Nanobody variants against PhoB

Target, the bacterial phosphate regulon transcriptional regulatory protein PhoB: MGKTQAMTKQRPARILIVDDEENVVDLITINLQRDGYQVVSAFTGEEALDLIKTERPDLIILDLMLPGIEGLEVCRQVRSIPQYAGIPILILSAKVTEVDRVLGLEMGANDYITKPFSVRELVSRVRVWLRKNHEPKQEVVSQEQVFSHKDLRINFERYEVTMGGKKILLSPKEMKLLFFFARNPGKVYSRDQLIDQIWGETFVIPRSVDVHISHLRRLIEKDPRKPAYIVTIPGVGYKFDDSES

Starting nanobody, numbered sequentially along the chain: QVQLVESGGGLVQAGGSLRLSCAASGFTFSRYVMGWYRQAPGKQRELVAAISSGGLTDYGDSVKGRFTISRGNAKNTVYLQMNSLSVEDTAVYYCARYDLSRRLGYVNISLTYWGQGTQVTVSS

The two are predicted to dock like this:
Amino acid sequence: MGKTQAMTKQRPARILIVDDEENVVDLITINLQRDGYQVVSAFTGEEALDLIKTERPDLIILDLMLPGIEGLEVCRQVRSIPQYAGIPILILSAKVTEVDRVLGLEMGANDYITKPFSVRELVSRVRVWLRKNHEPKQEVVSQEQVFSHKDLRINFERYEVTMGGKKILLSPKEMKLLFFFARNPGKVYSRDQLIDQIWGETFVIPRSVDVHISHLRRLIEKDPRKPAYIVTIPGVGYKFDDSES
Amino acid sequence: QVQLVESGGGLVQAGGSLRLSCAASGFTFSRYVMGWYRQAPGKQRELVAAISSGGLTDYGDSVKGRFTISRGNAKNTVYLQMNSLSVEDTAVYYCARYDLSRRLGYVNISLTYWGQGTQVTVSS
């Protein structure tokens, strides 16, 4: 039996900065390296996705206004890959509207900092989010390992979801939302109730739920406009449909 | 040839002020992050302040609120205004150019270009 993982225990935390403004990257880098972090930088979304795969950063600072693949899409793709889904993402962007902020957090970002920004504030938030990566886990002894309904199959222990035998890649929020529904079939939940259950301590507005439901439907429904799994109860909220067709 | 020449150091009474200048030549000054470092007797060289090509600034904890870094790109000069000086500010002050290089995404910082330094002595 080989080692499960070959890790350099003493390596400094690695921060990926994704921003096309070199002077911003430069000053952030100087400050992060002074605090003992290793810095990798990317100037496009495509480059960022490549570096995430090859260098496995411990935290990502991400501008939304990127040439090529947009920053929100980078965030979504990172969250859709289980190996990277837990990496903290801090958005650093000139986009200042409430809608931009909500969309960034809904795509899985952990924090949003607007330009112009305080370098000291940014570094402080990097420290906070790196510490949060060791949060205590709630150990639940699983009594039921697999859920099956129609073509959908969920292995809760392995965090695996298949639809018709094909693996479905979900972001952490999408997976948490689907798992919650699958463990509570037939029960109707309001948007506020879903916020409490899925986002807990993170501030979100009720429309955030709608965005995540829409994304989830695109991944598991044959026709998202006629959902067979996650249905809307008009004026009330959402439920996982446990009917036999 | 890259040259960094500091000036403006000297002897000053505690509570006083000094303004340091660093004249830069041999490179496109406006494209580089510039910094001031200092080294007191028996201590390691430490960051005092840095200023990006775009004017973003950063300060060491011990000088925040008392020192101000600025740049005059037309004069190829970086400045350090030092107010409310104390004996602990006594050091040789060095101007430096940051060289940042990227290879396979990794960013490496090099501080190979330093001025000769200017002595600042604060008497009580």

All structures and binding outcomes described here are computational predictions, and none was measured.

Candidate 1. Swapping Arg102→His and Gly105→Ile in CDR3 of the starting nanobody reduced predicted binding. Neither sequence could be placed reliably on PhoB, so the comparison was uncertain and no contacts could explain it. The starting sequence remained the template, the best design so far and the basis for the next candidate.

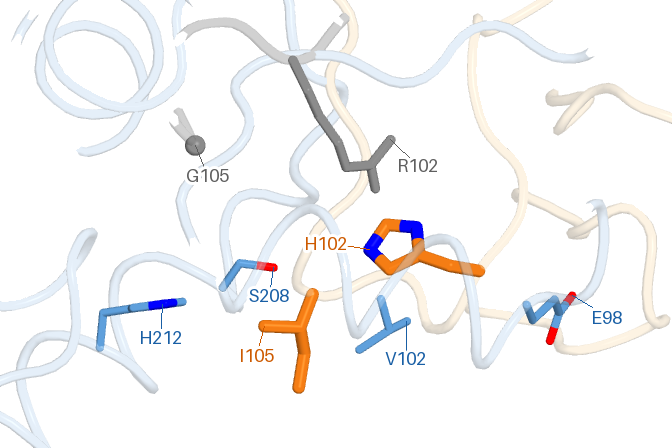
Arg102→His and Gly105→Ile with PhoB Glu98, Val102, Ser208 and His212, the old binder laid onto the new pose (old side chains gray, new ones orange, target residues blue). Dashes in these pictures mark polar contacts in a single prediction; the description keeps to bonds found in a majority of the models.

Candidate 2. With Tyr98→Phe alone in CDR3, the modelled interface improved. The nanobody now took up a well-defined position, with Phe98 resting against Ile30 on a PhoB helix. The swap removed only the ring hydroxyl, which suggested that this nonpolar spot suited an aromatic ring with no polar group to bury. Phe98 was carried forward in the new template.

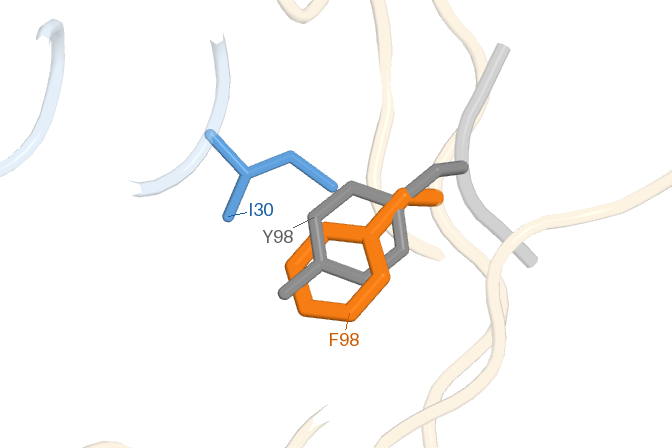
Tyr98→Phe beside PhoB Ile30.

Candidate 3. Ser53→Leu in CDR2 and Phe98→Ile in CDR3 together reduced predicted binding sharply. In the template, Ser53 had only grazed PhoB Asn23, while Phe98 lay against PhoB Ile30; the candidate had no reliable placement. Isoleucine may have lacked the reach and flat face of the ring, or leucine may have crowded the polar asparagine. Neither swap was kept.

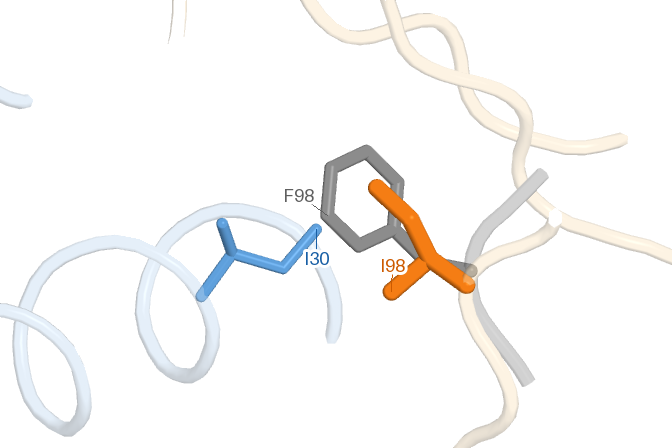
Phe98→Ile beside PhoB Ile30.

Candidate 4. Val33→Trp in CDR1 was paired with Ala50→Tyr in CDR2, and the modelled interface deteriorated severely. Val33 had packed against PhoB Ile30, and Ala50 had just reached PhoB Leu27, one helical turn away. With large aromatics at both positions, the binding geometry became uncertain, plausibly because the helix left too little room for them. The template stayed as it was.

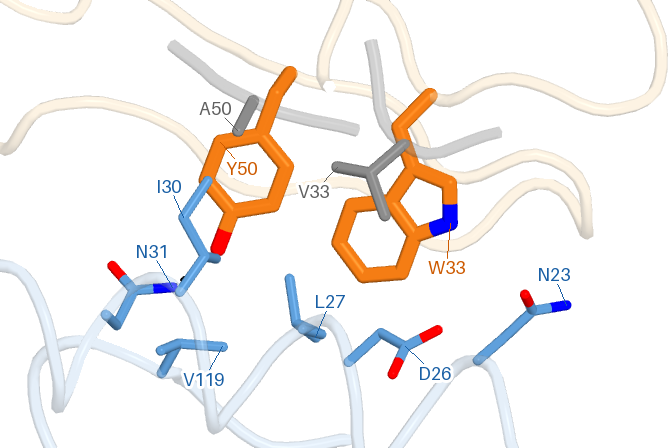
Val33→Trp and Ala50→Tyr with PhoB Asn23, Asp26, Leu27, Ile30, Asn31 and Val119.

Candidate 5. The CDR3 swaps Arg102→Gly and Ile109→Leu greatly reduced predicted binding and were dropped. Arg102 had formed salt bridges with PhoB Glu22 and Asp26, hydrogen-bonded to its Ser41 and packed against its Glu22 and Phe43. Ile109 had lain against PhoB Ile30 and Gln33, with a backbone hydrogen bond to the latter. No dependable complex remained. Losing the positive charge opposite an acidic patch seemed the likelier cause, although the leucine could have contributed.

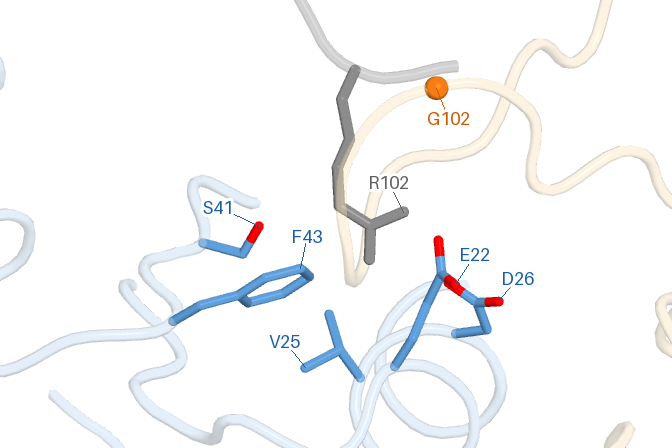
Arg102→Gly laid onto the template's pose, with PhoB Glu22, Val25, Asp26, Ser41 and Phe43.

Candidate 6. After Val33→Ile in CDR1 and Val107→Leu in CDR3, predicted binding was much reduced, and both valines were retained. Val33 had contacted PhoB Ile30. Val107 had sat against PhoB Thr29 and Val39, its backbone hydrogen-bonded to the target's Gln33 and to the backbone of Val39. Each swap added only one carbon, yet the nanobody could no longer be positioned with confidence, suggesting a close steric fit at one or both sites.

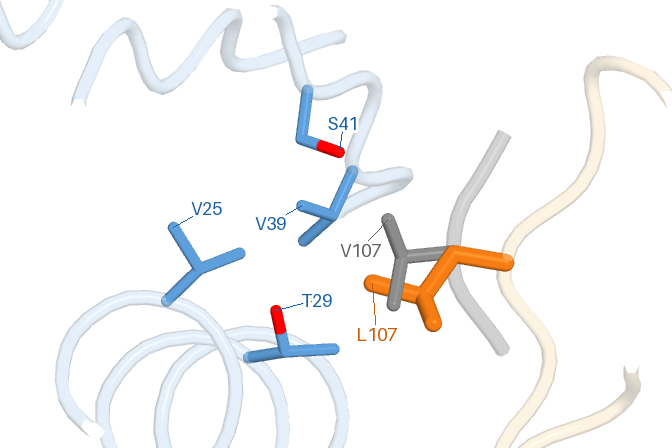
Val107→Leu overlaid on the template's pose, with PhoB Val25, Thr29, Val39 and Ser41.

Candidate 7. Combining Val33→Tyr in CDR1 with Tyr106→Lys in CDR3 made the modelled interface deteriorate sharply. Tyr106 had hydrogen-bonded to PhoB Arg14 and Glu55, and packed against these and the target's Gln38 and Val40. Lysine could in principle pair with the glutamate, but it lacked the ring and brought a positive charge toward the arginine. Tyr33 may also have crowded PhoB Ile30. The candidate gave no trustworthy pose and was set aside.

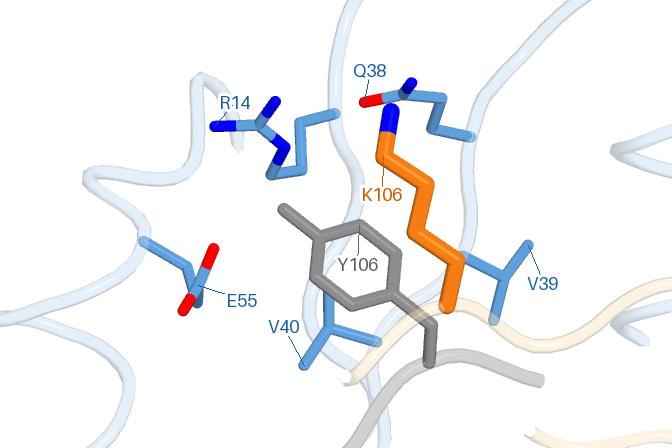
Tyr106→Lys laid onto the template's pose, with PhoB Arg14, Gln38, Val39, Val40 and Glu55.

Candidate 8. Asp58→Trp in CDR2 and Arg102→Lys in CDR3 strongly reduced predicted binding, so the template stood. Asp58 had fitted against PhoB Leu27 and Val119 while hydrogen-bonding to its Asn31; the candidate's contacts could not be assigned. Tryptophan was probably too bulky to take over that role. Lysine preserved the charge at binder position 102, but not the guanidinium group that lets arginine engage several partners at once. Either swap could have been responsible.

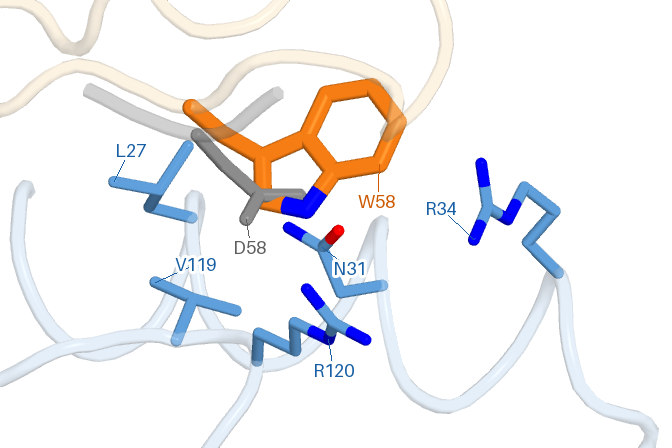
Asp58→Trp with PhoB Leu27, Asn31, Arg34, Val119 and Arg120.

Candidate 9. On its own, Ile109→Tyr in CDR3 caused a large deterioration of the modelled interface. Isoleucine's packing against PhoB Ile30 and Gln33, and its backbone hydrogen bond to Gln33, gave way to an ill-defined complex. The likely reading was that a long aromatic side chain could not fit where the loop ran close to the target helix. Ile109 stayed in the template.

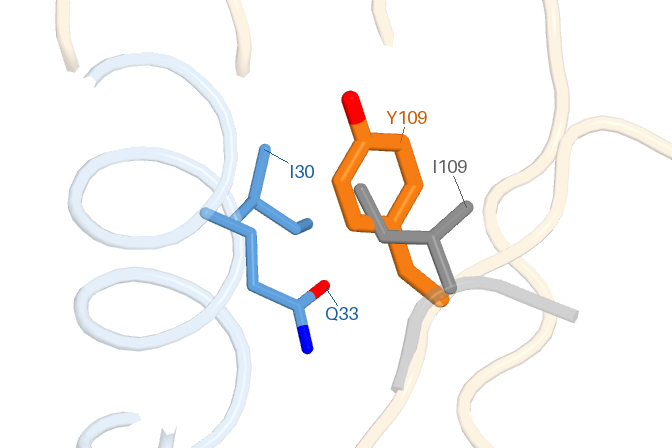
Ile109→Tyr beside PhoB Ile30 and Gln33.

Candidate 10. Val33→Tyr in CDR1 came with Val107→Phe in CDR3, and predicted binding was greatly reduced. The small branched side chains had met PhoB Ile30 from position 33, and PhoB Thr29 and Val39 from position 107. No convincing placement emerged with the aromatics. Their bulk may have held the loops off the surface and disturbed the backbone pairing with PhoB Val39. Neither was carried forward.

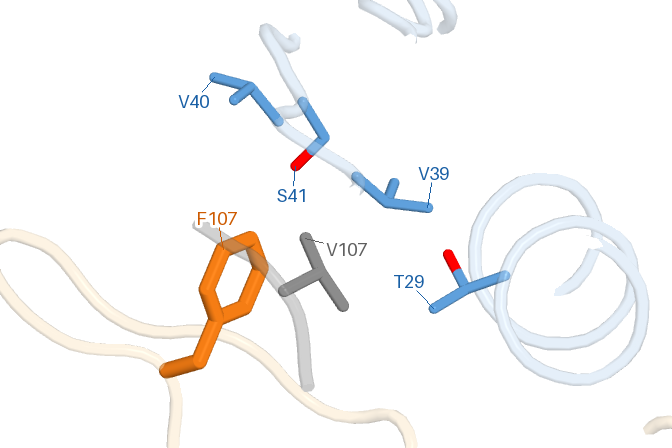
Val107→Phe superposed on the template's pose, with PhoB Thr29, Val39, Val40 and Ser41.

Candidate 11. With Leu56→Ile in CDR2 and Tyr106→Ala in CDR3, the modelled interface deteriorated severely, and the pair was discarded. Leu56 had covered a hydrophobic patch formed by PhoB Val24, Leu27 and Phe117. Isoleucine kept that chemistry but altered the shape, whereas alanine removed both the ring and the hydroxyl that could engage PhoB Arg14 and Glu55. The truncation seemed the more probable reason that the pose became unreliable, though it was not tested alone.

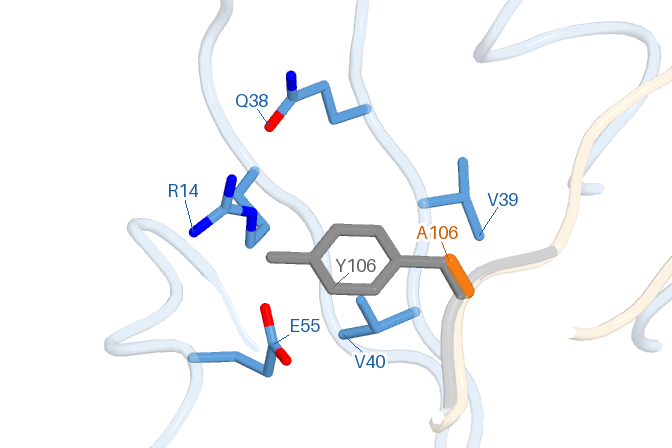
Tyr106→Ala with PhoB Arg14, Gln38, Val39, Val40 and Glu55.

Candidate 12. The single CDR2 swap Asp58→Ile reduced predicted binding by a large margin. Isoleucine might have seemed a match for PhoB Leu27 and Val119, but its side chain could not hydrogen-bond to PhoB Asn31, and no clear binding mode remained. This suggested that the position needed aspartate's polarity or shape despite its hydrophobic neighbours. Asp58 was retained.

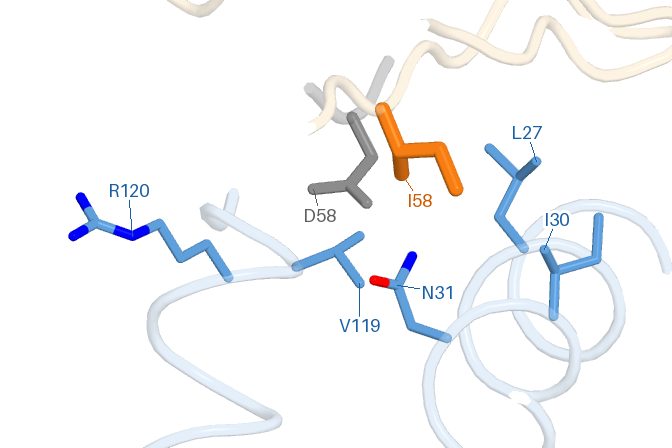
Asp58→Ile with PhoB Leu27, Ile30, Asn31, Val119 and Arg120.

Candidate 13. Arg102→Ile and Tyr106→Ser, both in CDR3, left predicted binding much reduced. Isoleucine could not replace the salt bridges to PhoB Glu22 and Asp26. Serine still offered a hydroxyl, but was probably too short to reach PhoB Arg14 and Glu55. The complex was too uncertain to show which loss mattered more, and the template was unchanged.

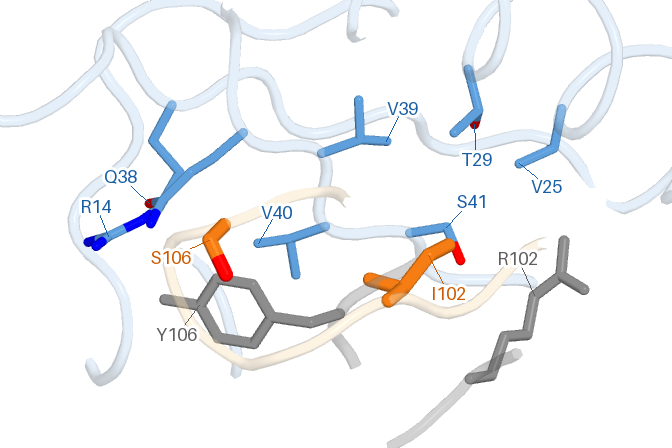
Arg102→Ile and Tyr106→Ser laid onto the template's pose, with PhoB Arg14, Val25, Thr29, Gln38, Val39, Val40 and Ser41.

Candidate 14. Following Ser52→Arg in CDR2 and Gly105→Tyr in CDR3, the modelled interface deteriorated sharply. Ser52 had hydrogen-bonded to PhoB Asn23 and nestled against it and Leu27, while Gly105 had paired backbone to backbone with PhoB Ser41. Neither replacement could be located reliably on the target, and neither was kept. Arginine may have overfilled a small site, and tyrosine may have hindered a close backbone approach that glycine allowed.

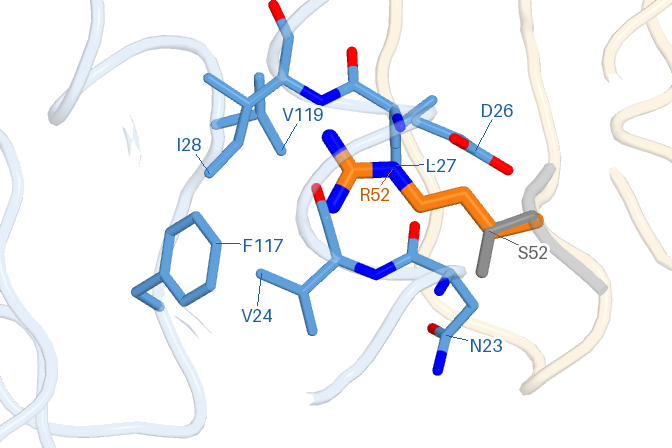
Ser52→Arg overlaid on the template's pose, with PhoB Asn23, Val24, Asp26, Leu27, Ile28, Phe117 and Val119.

Candidate 15. The CDR3 swaps Leu100→Val and Leu104→Gly greatly improved predicted binding, and both entered the template. Leu100 had packed against PhoB Asp26 and Thr29, whereas Val100 met only Asp26. Binder position 104 merely brushed PhoB Leu51 before and after, and the backbone of binder Val107 lost its hydrogen bond to PhoB Gln33. The contacts therefore did not explain the gain. Smaller side chains or glycine's flexibility may have eased strain in the loop, but neither swap could be credited separately.

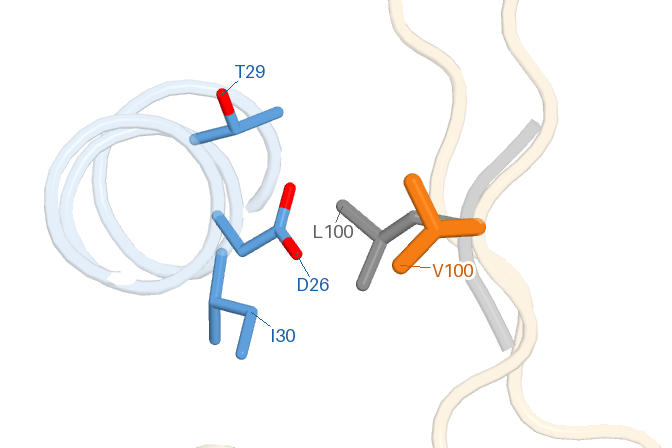
Leu100→Val with PhoB Asp26, Thr29 and Ile30.

Candidate 16. Ile109→Val was paired with Thr112→Glu in CDR3, and the modelled interface improved. In the current template, Ile109 had touched PhoB Asp26, Thr29 and Ile30. Val109 gave up Asp26 but kept the other packing and the backbone hydrogen bond to PhoB Gln33. Neither residue at binder position 112 made a consistent target contact, and binder Ser53 lost a hydrogen bond that it had made to PhoB Asn23 in this template. Valine may have fitted the helix more easily, but the contacts did not account for the gain, and Glu112 could have acted indirectly. Both swaps were kept.

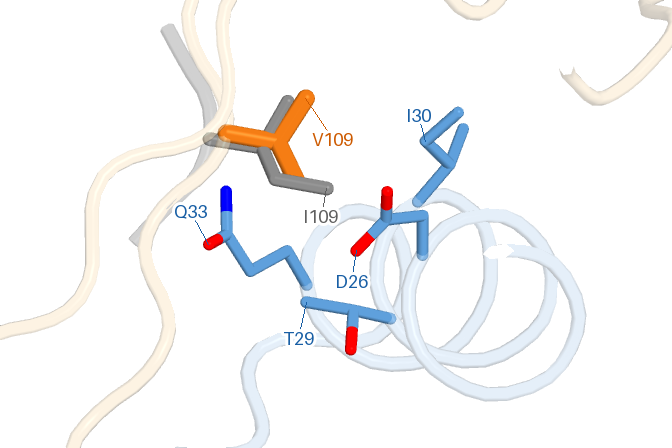
Ile109→Val with PhoB Asp26, Thr29, Ile30 and Gln33.

Candidate 16 was the best design overall, with a confidently modelled interface and greatly improved predicted binding relative to the start. It carried Tyr98→Phe, Leu100→Val, Leu104→Gly, Ile109→Val and Thr112→Glu.

Final sequence: QVQLVESGGGLVQAGGSLRLSCAASGFTFSRYVMGWYRQAPGKQRELVAAISSGGLTDYGDSVKGRFTISRGNAKNTVYLQMNSLSVEDTAVYYCARFDVSRRGGYVNVSLEYWGQGTQVTVSS

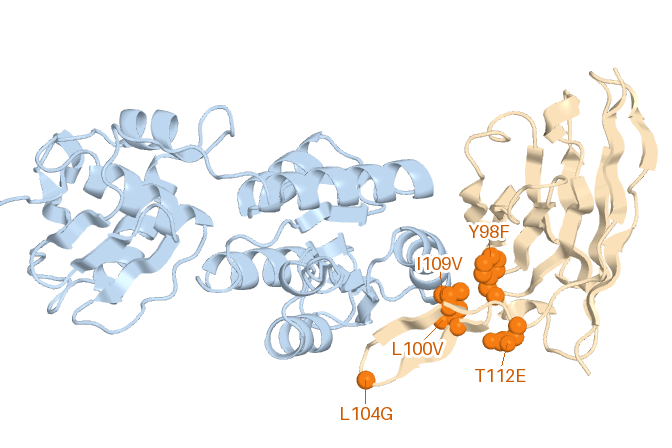
The whole final complex, with PhoB pale blue, the nanobody pale orange and the side chains that differ from the start as orange spheres.

The predictions favored a binder that covered the PhoB helix around Ile30 with closely fitted nonpolar side chains: Phe98 without a hydroxyl, and the compact Val33 and Val109. Nearby, binder Val100 lay against PhoB Asp26, and binder Leu56 covered PhoB Val24, Leu27 and Phe117. Along the adjacent target strand, the models favored backbone pairing of binder Gly105 and Val107 with PhoB Ser41 and Val39, while Tyr106 presented its ring and hydroxyl to PhoB Arg14 and Glu55.

The favored polar contacts joined binder Arg102 to PhoB Glu22 and Asp26, and the short binder side chains Ser52 and Asp58 to PhoB Asn23 and Asn31, respectively. PhoB Arg120 was held by the backbone of binder Tyr59 and a salt bridge from framework Asp61, although neither position was varied.

The clearest things to avoid were tyrosine at binder positions 98 and 109 and isoleucine at 58, each isolated by a single swap. Paired swaps argued less directly against enlarging binder positions 33, 50, 52, 105 and 107, or replacing Arg102 and Tyr106. Overall, the predictions favored keeping the polar anchors and trimming the CDR3 side chains around them over adding bulk.